Scientist: The target is Carboxypeptidase regulatory-like domain-containing protein, from Chitinophagaceae: MKKTFVTLIAVCATVISLHAFRSNQTTGIKGSILPAEATVSYVWAINGTDSIKVQPVKGSFALAVKAGTYKVVIDATDPYKDAVIEKVEVKEGQVTDLGEIKLMQ

The starting nanobody, numbered sequentially along its chain, is: EVQLVESGGGLVQPGGSLRLSCAASGFTFSSYKMSWVRQAPGKGLEWIGRIFVQGFAVYNPSLKSLVTISRDNSKNTLYLQMNSLRAEDTATYYCATEVNPDGITGRAYWGQGTTVTVSS

Predicted structure:
Amino acid sequence: MKKTFVTLIAVCATVISLHAFRSNQTTGIKGSILPAEATVSYVWAINGTDSIKVQPVKGSFALAVKAGTYKVVIDATDPYKDAVIEKVEVKEGQVTDLGEIKLMQ
Amino acid sequence: EVQLVESGGGLVQPGGSLRLSCAASGFTFSSYKMSWVRQAPGKGLEWIGRIFVQGFAVYNPSLKSLVTISRDNSKNTLYLQMNSLRAEDTATYYCATEVNPDGITGRAYWGQGTTVTVSS
Repeated sequence: MKKTFVTLIAVCATVISLHAFRSNQTTGIKGSILPAEATVSYVWAINGTDSIKVQPVKGSFALAVKAGTYKVVIDATDPYKDAVIEKVEVKEGQVTDLGEIKLMQ
Repeated sequence: EVQLVESGGGLVQPGGSLRLSCAASGFTFSSYKMSWVRQAPGKGLEWIGRIFVQGFAVYNPSLKSLVTISRDNSKNTLYLQMNSLRAEDTATYYCATEVNPDGITGRAYWGQGTTVTVSS
């Protein structure tokens, strides 16, 4: 009983490790916001009625989303205006890089 | 002075629909994004959604099938359309904005709220 139980646990651990090793392809959107001191509430990725948000960290952001076409919104705080990037295409297994996004006042 | 005044609340039957209005004054309405928030009796604040100056909106995922936010810049008015109302949608509904009328960091402004009661 103890020997059989240990063997079963080892098999499960191996399977979990293999799945974790294979699962890390990223589908998403990334970018950087300038100036770095701009206060931004969220970066939104919008596809129809669906939306996903993140907070940028030191101006950098990454969103994990499904493949599709998105509107990306930099939801800025005064004195900076929101930035809107239309028709952002995301393909399965790829990260779409928007580069540097310069906020206007 | 910035003012937000909600209206259109009242008693409605389950399954019914209601449109709330938020009349804005004291700032250039068309230049600011707007939000809806609600508070059920004895509960905390629940964010409903936000409409951007371009007219598109983002929503609380748990409410997105029940609500639609729109704006009419010619009337300085924000709207919340609610459909298929349930007893749990009983709450006071507020509109809100963050404006910067003096060029200093924006302040949050809230209306007084309008109460919606969903009951048979």

Colleague: All structures and changes in binding here are computed predictions, unconfirmed by measurement.

Scientist: What happens with K33A, F52L and Q54Y in the binder?

Colleague: That variant is a far poorer predicted binder. In CDR1, K33 forms salt bridges with the target's D75 and D82 and hydrogen-bonds to its A76 backbone, none of which alanine's side chain can do. In CDR2, F52 rests against target V73 and D75, while Q54 only grazes V84. The variant cannot be placed reliably, so its new contacts are unknown.

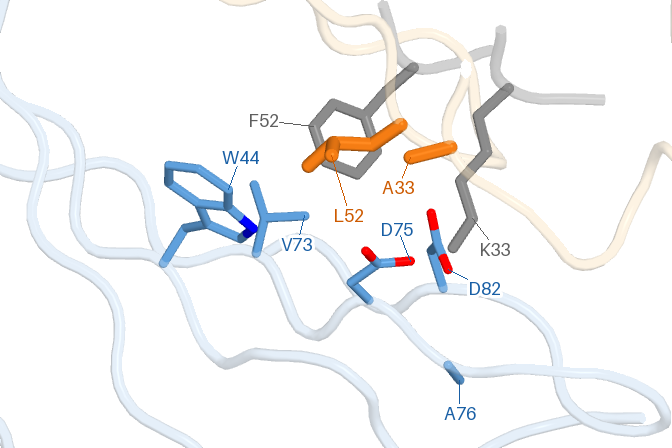
Binder swaps F52L and K33A near target W44, V73, D75, A76 and D82, with old side chains gray, new ones orange and target residues blue. Throughout, dashed lines are the polar contacts of just the one model drawn; some don't hold up in repeat predictions, and the text doesn't count them.

Scientist: What about K33Y, E98T and V99K?

Colleague: By the model, it is much less likely to bind, with no dependable placement. In CDR3, E98 and V99 only brush target T77 and D78, respectively. Losing K33's charge is a plausible cause, but the swaps come together.

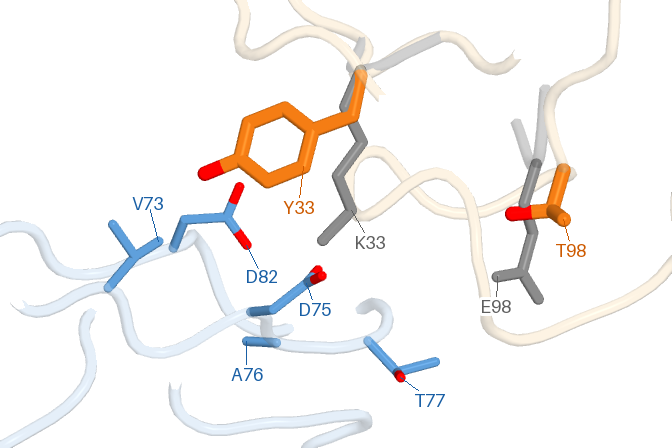
K33Y and E98T, overlaid on the earlier pose, near target D75, T77 and D82.

Scientist: And K33R, F52P, F56P and N100E?

Colleague: A far poorer predicted binder, with its position unresolved. Arginine keeps the charge, but the prolines remove aromatic rings and may distort CDR2. The binder's F56 normally covers target I46, K71, V73 and V84, a largely hydrophobic patch, and its N100 hydrogen-bonds to target D78.

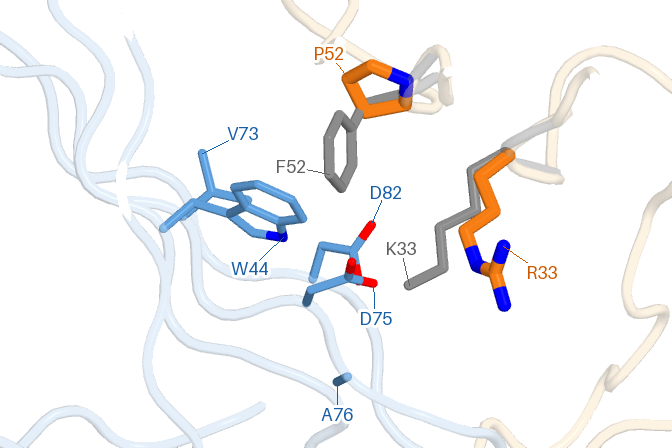
K33R and F52P, overlaid on the earlier pose, near target V73, D75 and D82.

Scientist: How do K33N, F52L and V58R fare?

Colleague: They leave the nanobody much less likely to bind, by the model. Besides removing K33's charge and F52's ring, they put a long, charged side chain where V58 meets the target's hydrophobic W44 and I46. Any of these could hurt, and no trustworthy complex emerges.

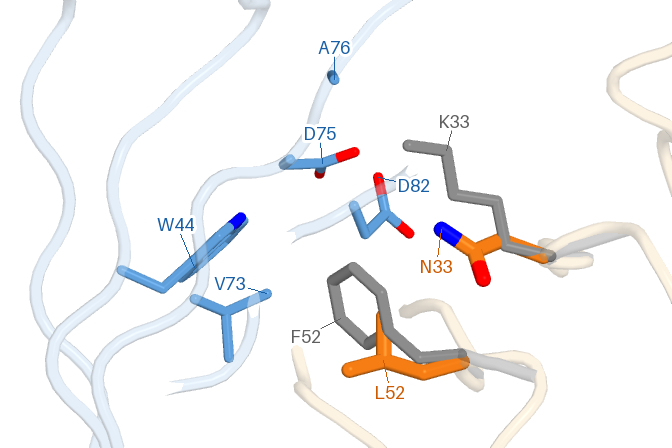
K33N and F52L, overlaid on the earlier pose, near target V73, D75 and D82.

Scientist: What comes of F52W, F56Y, Y59F and N100D?

Colleague: The result is a poorer predicted binder that sits differently on the target. W52 keeps target V73, trades D75 for W44 and hydrogen-bonds to D82. Y56 keeps target K71 and V84 and hydrogen-bonds to E86, but loses I46 and V73. F59 leans on target T49, where tyrosine skimmed S51. D100 loses the hydrogen bond to target D78 and lies near the like-charged D75, while binder K33 no longer presses against target D82. The new hydrogen bonds apparently do not offset the losses.

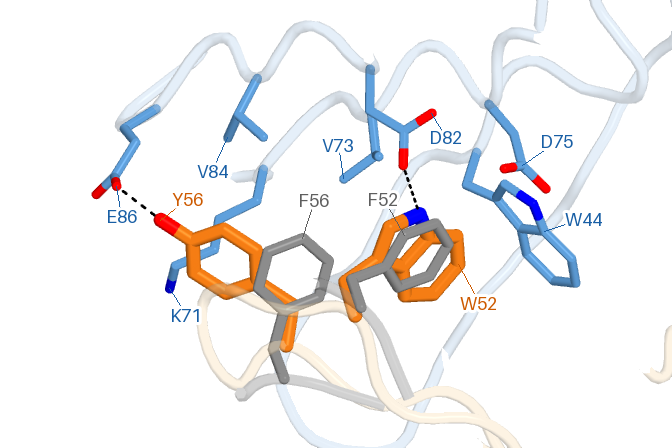
F52W and F56Y near target W44, K71, V73, D82, V84 and E86.

Scientist: What about V58M, N100Y and G106N?

Colleague: The model makes this variant far less likely to bind and cannot settle where it sits. The swaps enlarge the residue facing target W44 and I46, along with those beside target D78. Crowding is possible, though unproven.

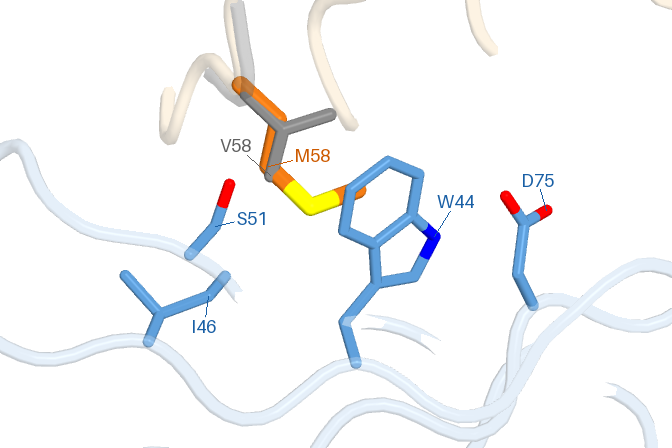
V58M, overlaid on the earlier pose, near target W44, I46, S51 and D75.

Scientist: And K33Q, R50Y and F56W?

Colleague: It is a much poorer predicted binder, lacking a reliable fit. The binder's K33 and R50 both form salt bridges with target D75, so neutral replacements probably leave that carboxylate uncompensated. Tryptophan also adds bulk where F56 meets the hydrophobic patch. The starting sequence remains the working design.

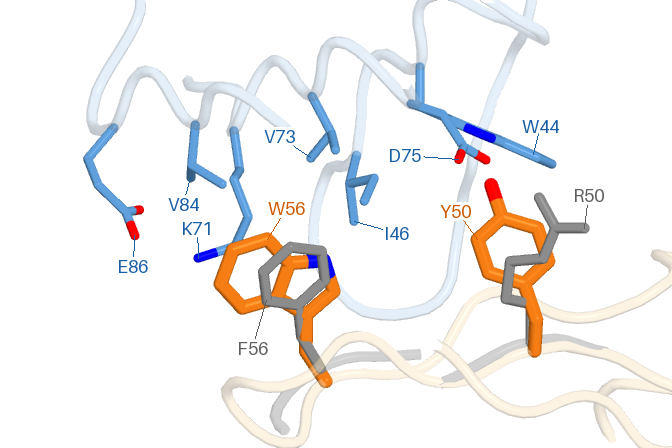
F56W and R50Y, overlaid on the earlier pose, near target I46, V73, D75 and V84.

Scientist: What does E98R do alone?

Colleague: It gives a better predicted binder, which becomes the working design. Glutamate only grazes target T77, and arginine only grazes target D78. The charge reverses near an acidic surface, but such marginal contacts do not explain the gain.

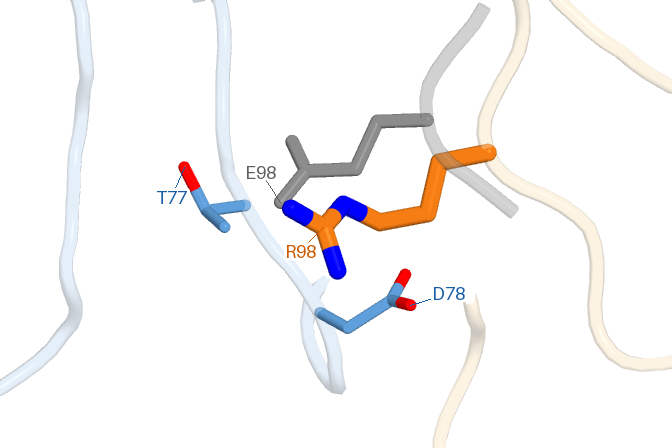
E98R near target T77 and D78.

Scientist: And K33S on that design?

Colleague: That swap alone makes binding far less likely, by the model, and leaves no credible placement. Serine is short and neutral, so it cannot replace lysine's salt bridges to target D75 and D82, and probably cannot reach the A76 backbone. Losing lysine might therefore be enough to account for the earlier variants with a neutral residue here.

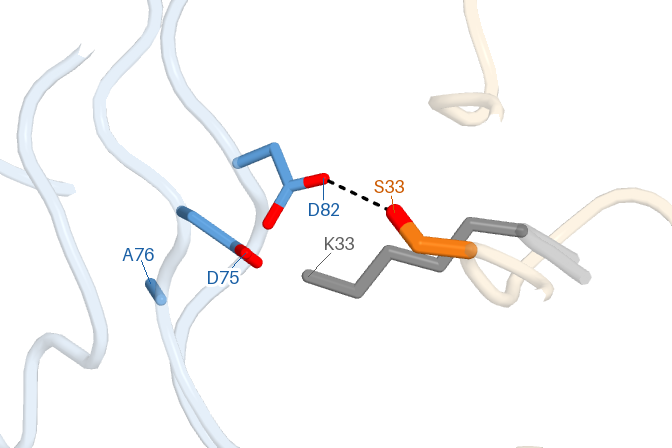
K33S near target D75, A76 and D82.

Scientist: What if K33S comes with F52N and F56L?

Colleague: Again a far poorer predicted binder, with no clear position. In the working design, F52 contacts target V73, D75 and D82, and F56 covers the hydrophobic patch. Since K33S is so damaging alone, this says little about losing the rings.

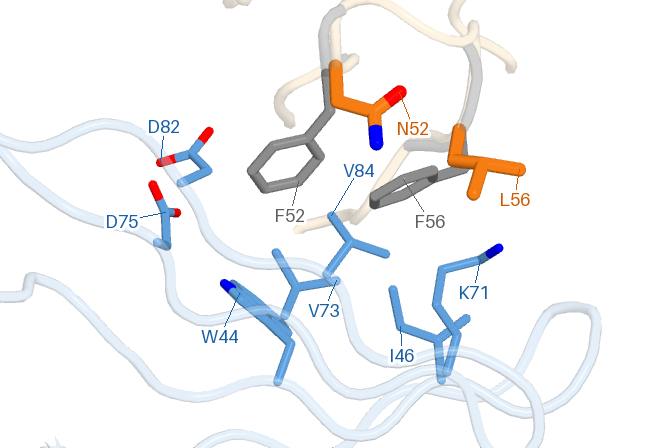
F52N and F56L, overlaid on the earlier pose, near target I46, V73, D75 and V84.

Scientist: How about R50D, F52Y, F56W and G106Y?

Colleague: By the model, binding is much less likely, and the new contacts are uncertain. R50D puts a negative charge where arginine pairs with target D75, suggesting repulsion. The aromatic residues also grow, as does G106, whose backbone hydrogen-bonds to target D78 in the working design, so no single swap can be blamed.

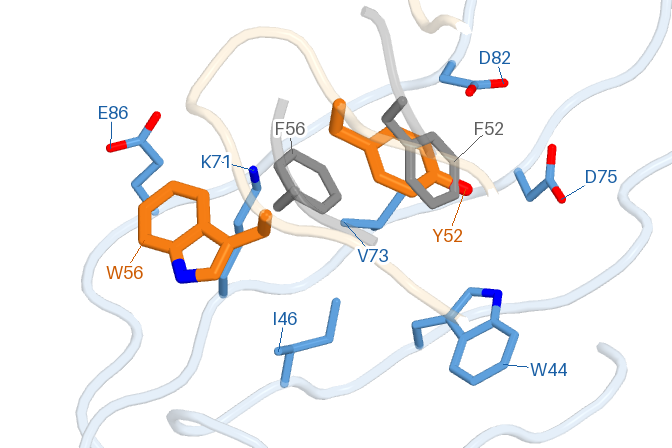
F52Y and F56W near target I46, K71, V73, D75 and D82.

Scientist: And F52Y, V58S and G106A?

Colleague: This is a far poorer predicted binder, without a convincing arrangement. Serine offers less hydrophobic surface than valine to target W44 and I46, tyrosine adds a hydroxyl to the ring facing target V73, and alanine may constrain the backbone beside target D78. Each could contribute.

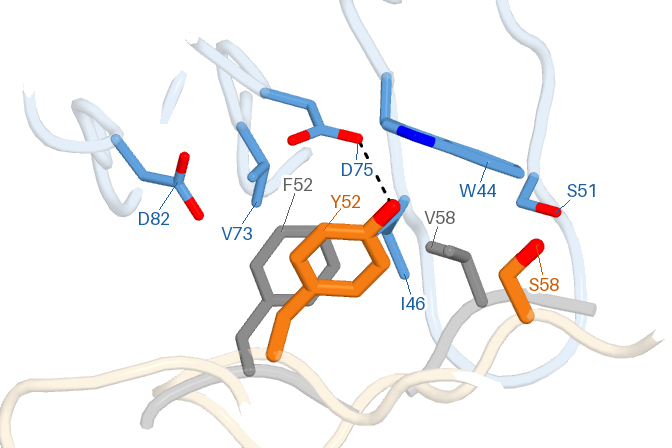
F52Y and V58S near target W44, I46, V73 and D75.

Scientist: What about K33R, F56M, V58W and R98K?

Colleague: The variant is much less likely to bind, by the model, and cannot be positioned with confidence. Charges are preserved, so shape may matter: arginine may not fit lysine's place between target D75 and D82, methionine lacks F56's ring, and tryptophan is much bulkier than V58. R98 has little contact to lose.

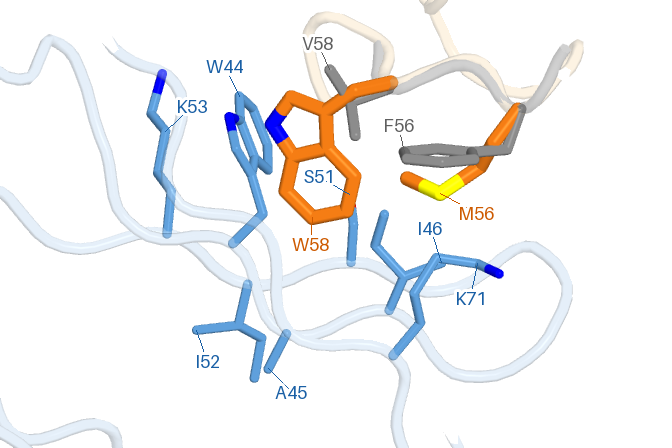
F56M and V58W, overlaid on the earlier pose, near target W44, I46, K53 and K71.

Scientist: What does S31D do?

Colleague: Predicted binding is essentially unchanged, so the working design stays as it is. Neither serine nor aspartate at this CDR1 position makes lasting contact with the target.

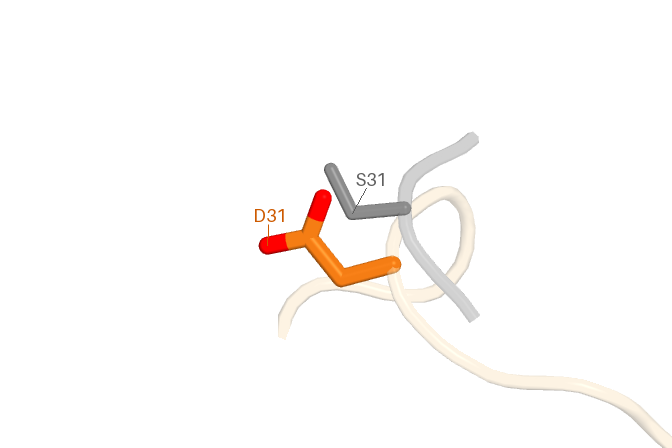
S31D, with no target residue close enough to draw.

Scientist: And R98E, T105S and A108G?

Colleague: Together they make a far better predicted binder, the new working design. R98 only brushes target D78, and neither the restored glutamate nor the old or new residues at 105 and 108 touch the target consistently. Elsewhere, binder N100 and P101 now lie against target Y42, and P101 also meets W44. Binder W47 loses target W44, and binder F52 loses target D82.

CDR3 may be settling differently, perhaps helped by smaller, more flexible residues. Only T105S and A108G now differ from the start, so the gain over that sequence lies with one or both.

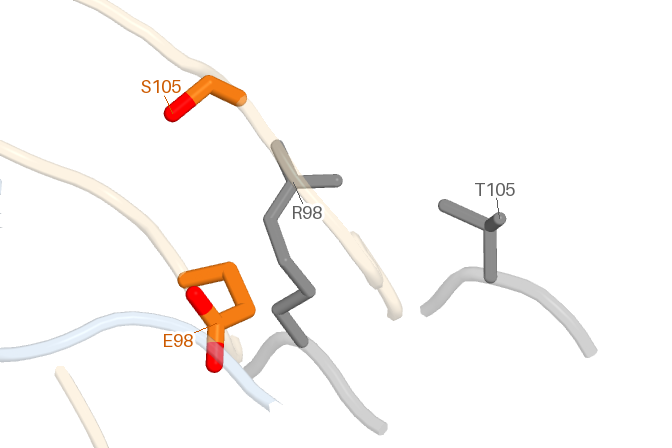
R98E and T105S, with the old binder overlaid on the new pose and no target residue close enough to draw.

Scientist: What comes of S31D, R50K, N100D and G103L?

Colleague: The nanobody is more likely to bind, by the model, and all these swaps join the working design. K50 keeps the salt bridge to target D75, and D100 stays against target Y42. Positions 31 and 103 make no lasting contact before or after. Binder D100 and E98 now sit near the like-charged target D75, and binder P101 loses target W44, so the contacts do not explain the improvement.

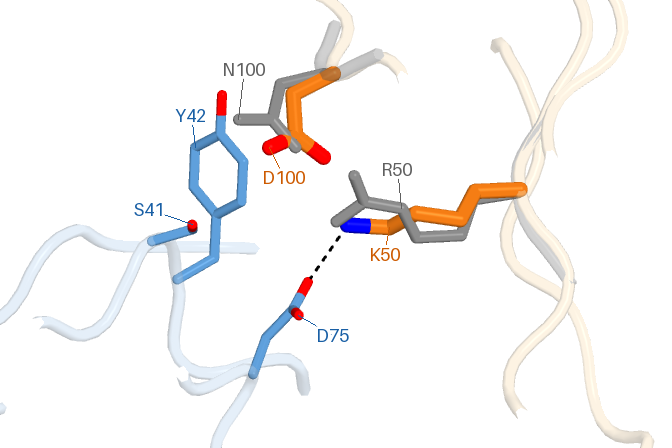
N100D and R50K near target S41, Y42 and D75.

Scientist: How about F52P, F56Y, D100I and D102Y?

Colleague: That gives a much poorer predicted binder, with no reliable placement. Proline removes the ring against target V73 and D75, and Y56 brings a hydroxyl to the hydrophobic patch. The CDR3 swaps may disturb the hold on target Y42, which D100 rests against and D102 hydrogen-bonds to.

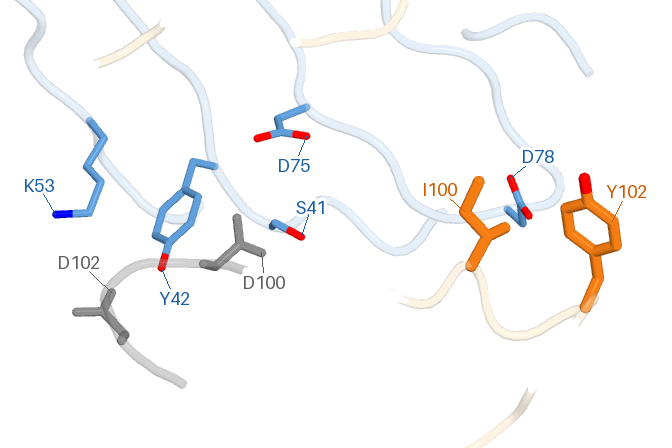
D102Y and D100I, overlaid on the earlier pose, near target Y42, K53 and D75.

Scientist: Which design is best overall?

Colleague: The one carrying S31D, R50K, N100D, G103L, T105S and A108G, a far better predicted binder than the start, with a confidently modelled interface: EVQLVESGGGLVQPGGSLRLSCAASGFTFSDYKMSWVRQAPGKGLEWIGKIFVQGFAVYNPSLKSLVTISRDNSKNTLYLQMNSLRAEDTATYYCATEVDPDLISGRGYWGQGTTVTVSS

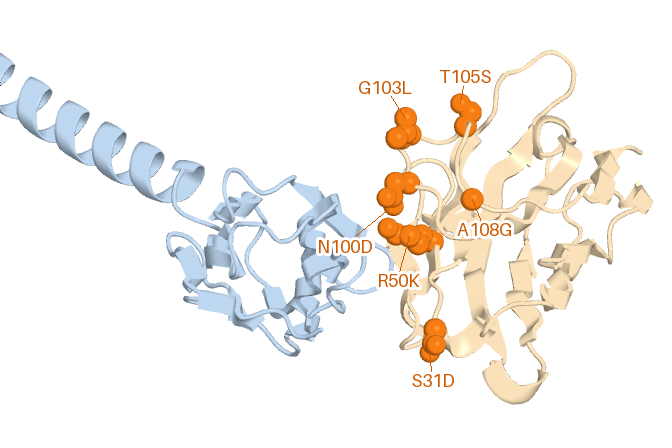
The whole final complex, target pale blue and binder pale orange, with side chains that differ from the start as orange spheres.

Scientist: So what does this target want from a binder?

Colleague: The predictions favor positive charges facing its acidic residues, with hydrophobic contacts alongside. The clearest case is lysine at binder position 33, engaging target D75, D82 and the A76 backbone. Position 50 pairs with D75 as either lysine or arginine, and framework K64, never varied, pairs with target D50.

They also favor phenylalanine at 52 and 56 and a compact valine at 58, covering the target's strands around W44, I46, V73 and V84, though these positions only change alongside others. In CDR3, they favor D100, P101 and D102 gathered around target Y42, with P101 also against target K53, and small residues at 105 and 108 that may help indirectly.

They argue against replacing K33 and, less directly, against a neutral or acidic residue at 50, prolines or larger rings at 52 and 56, and polar or bulky residues at 58.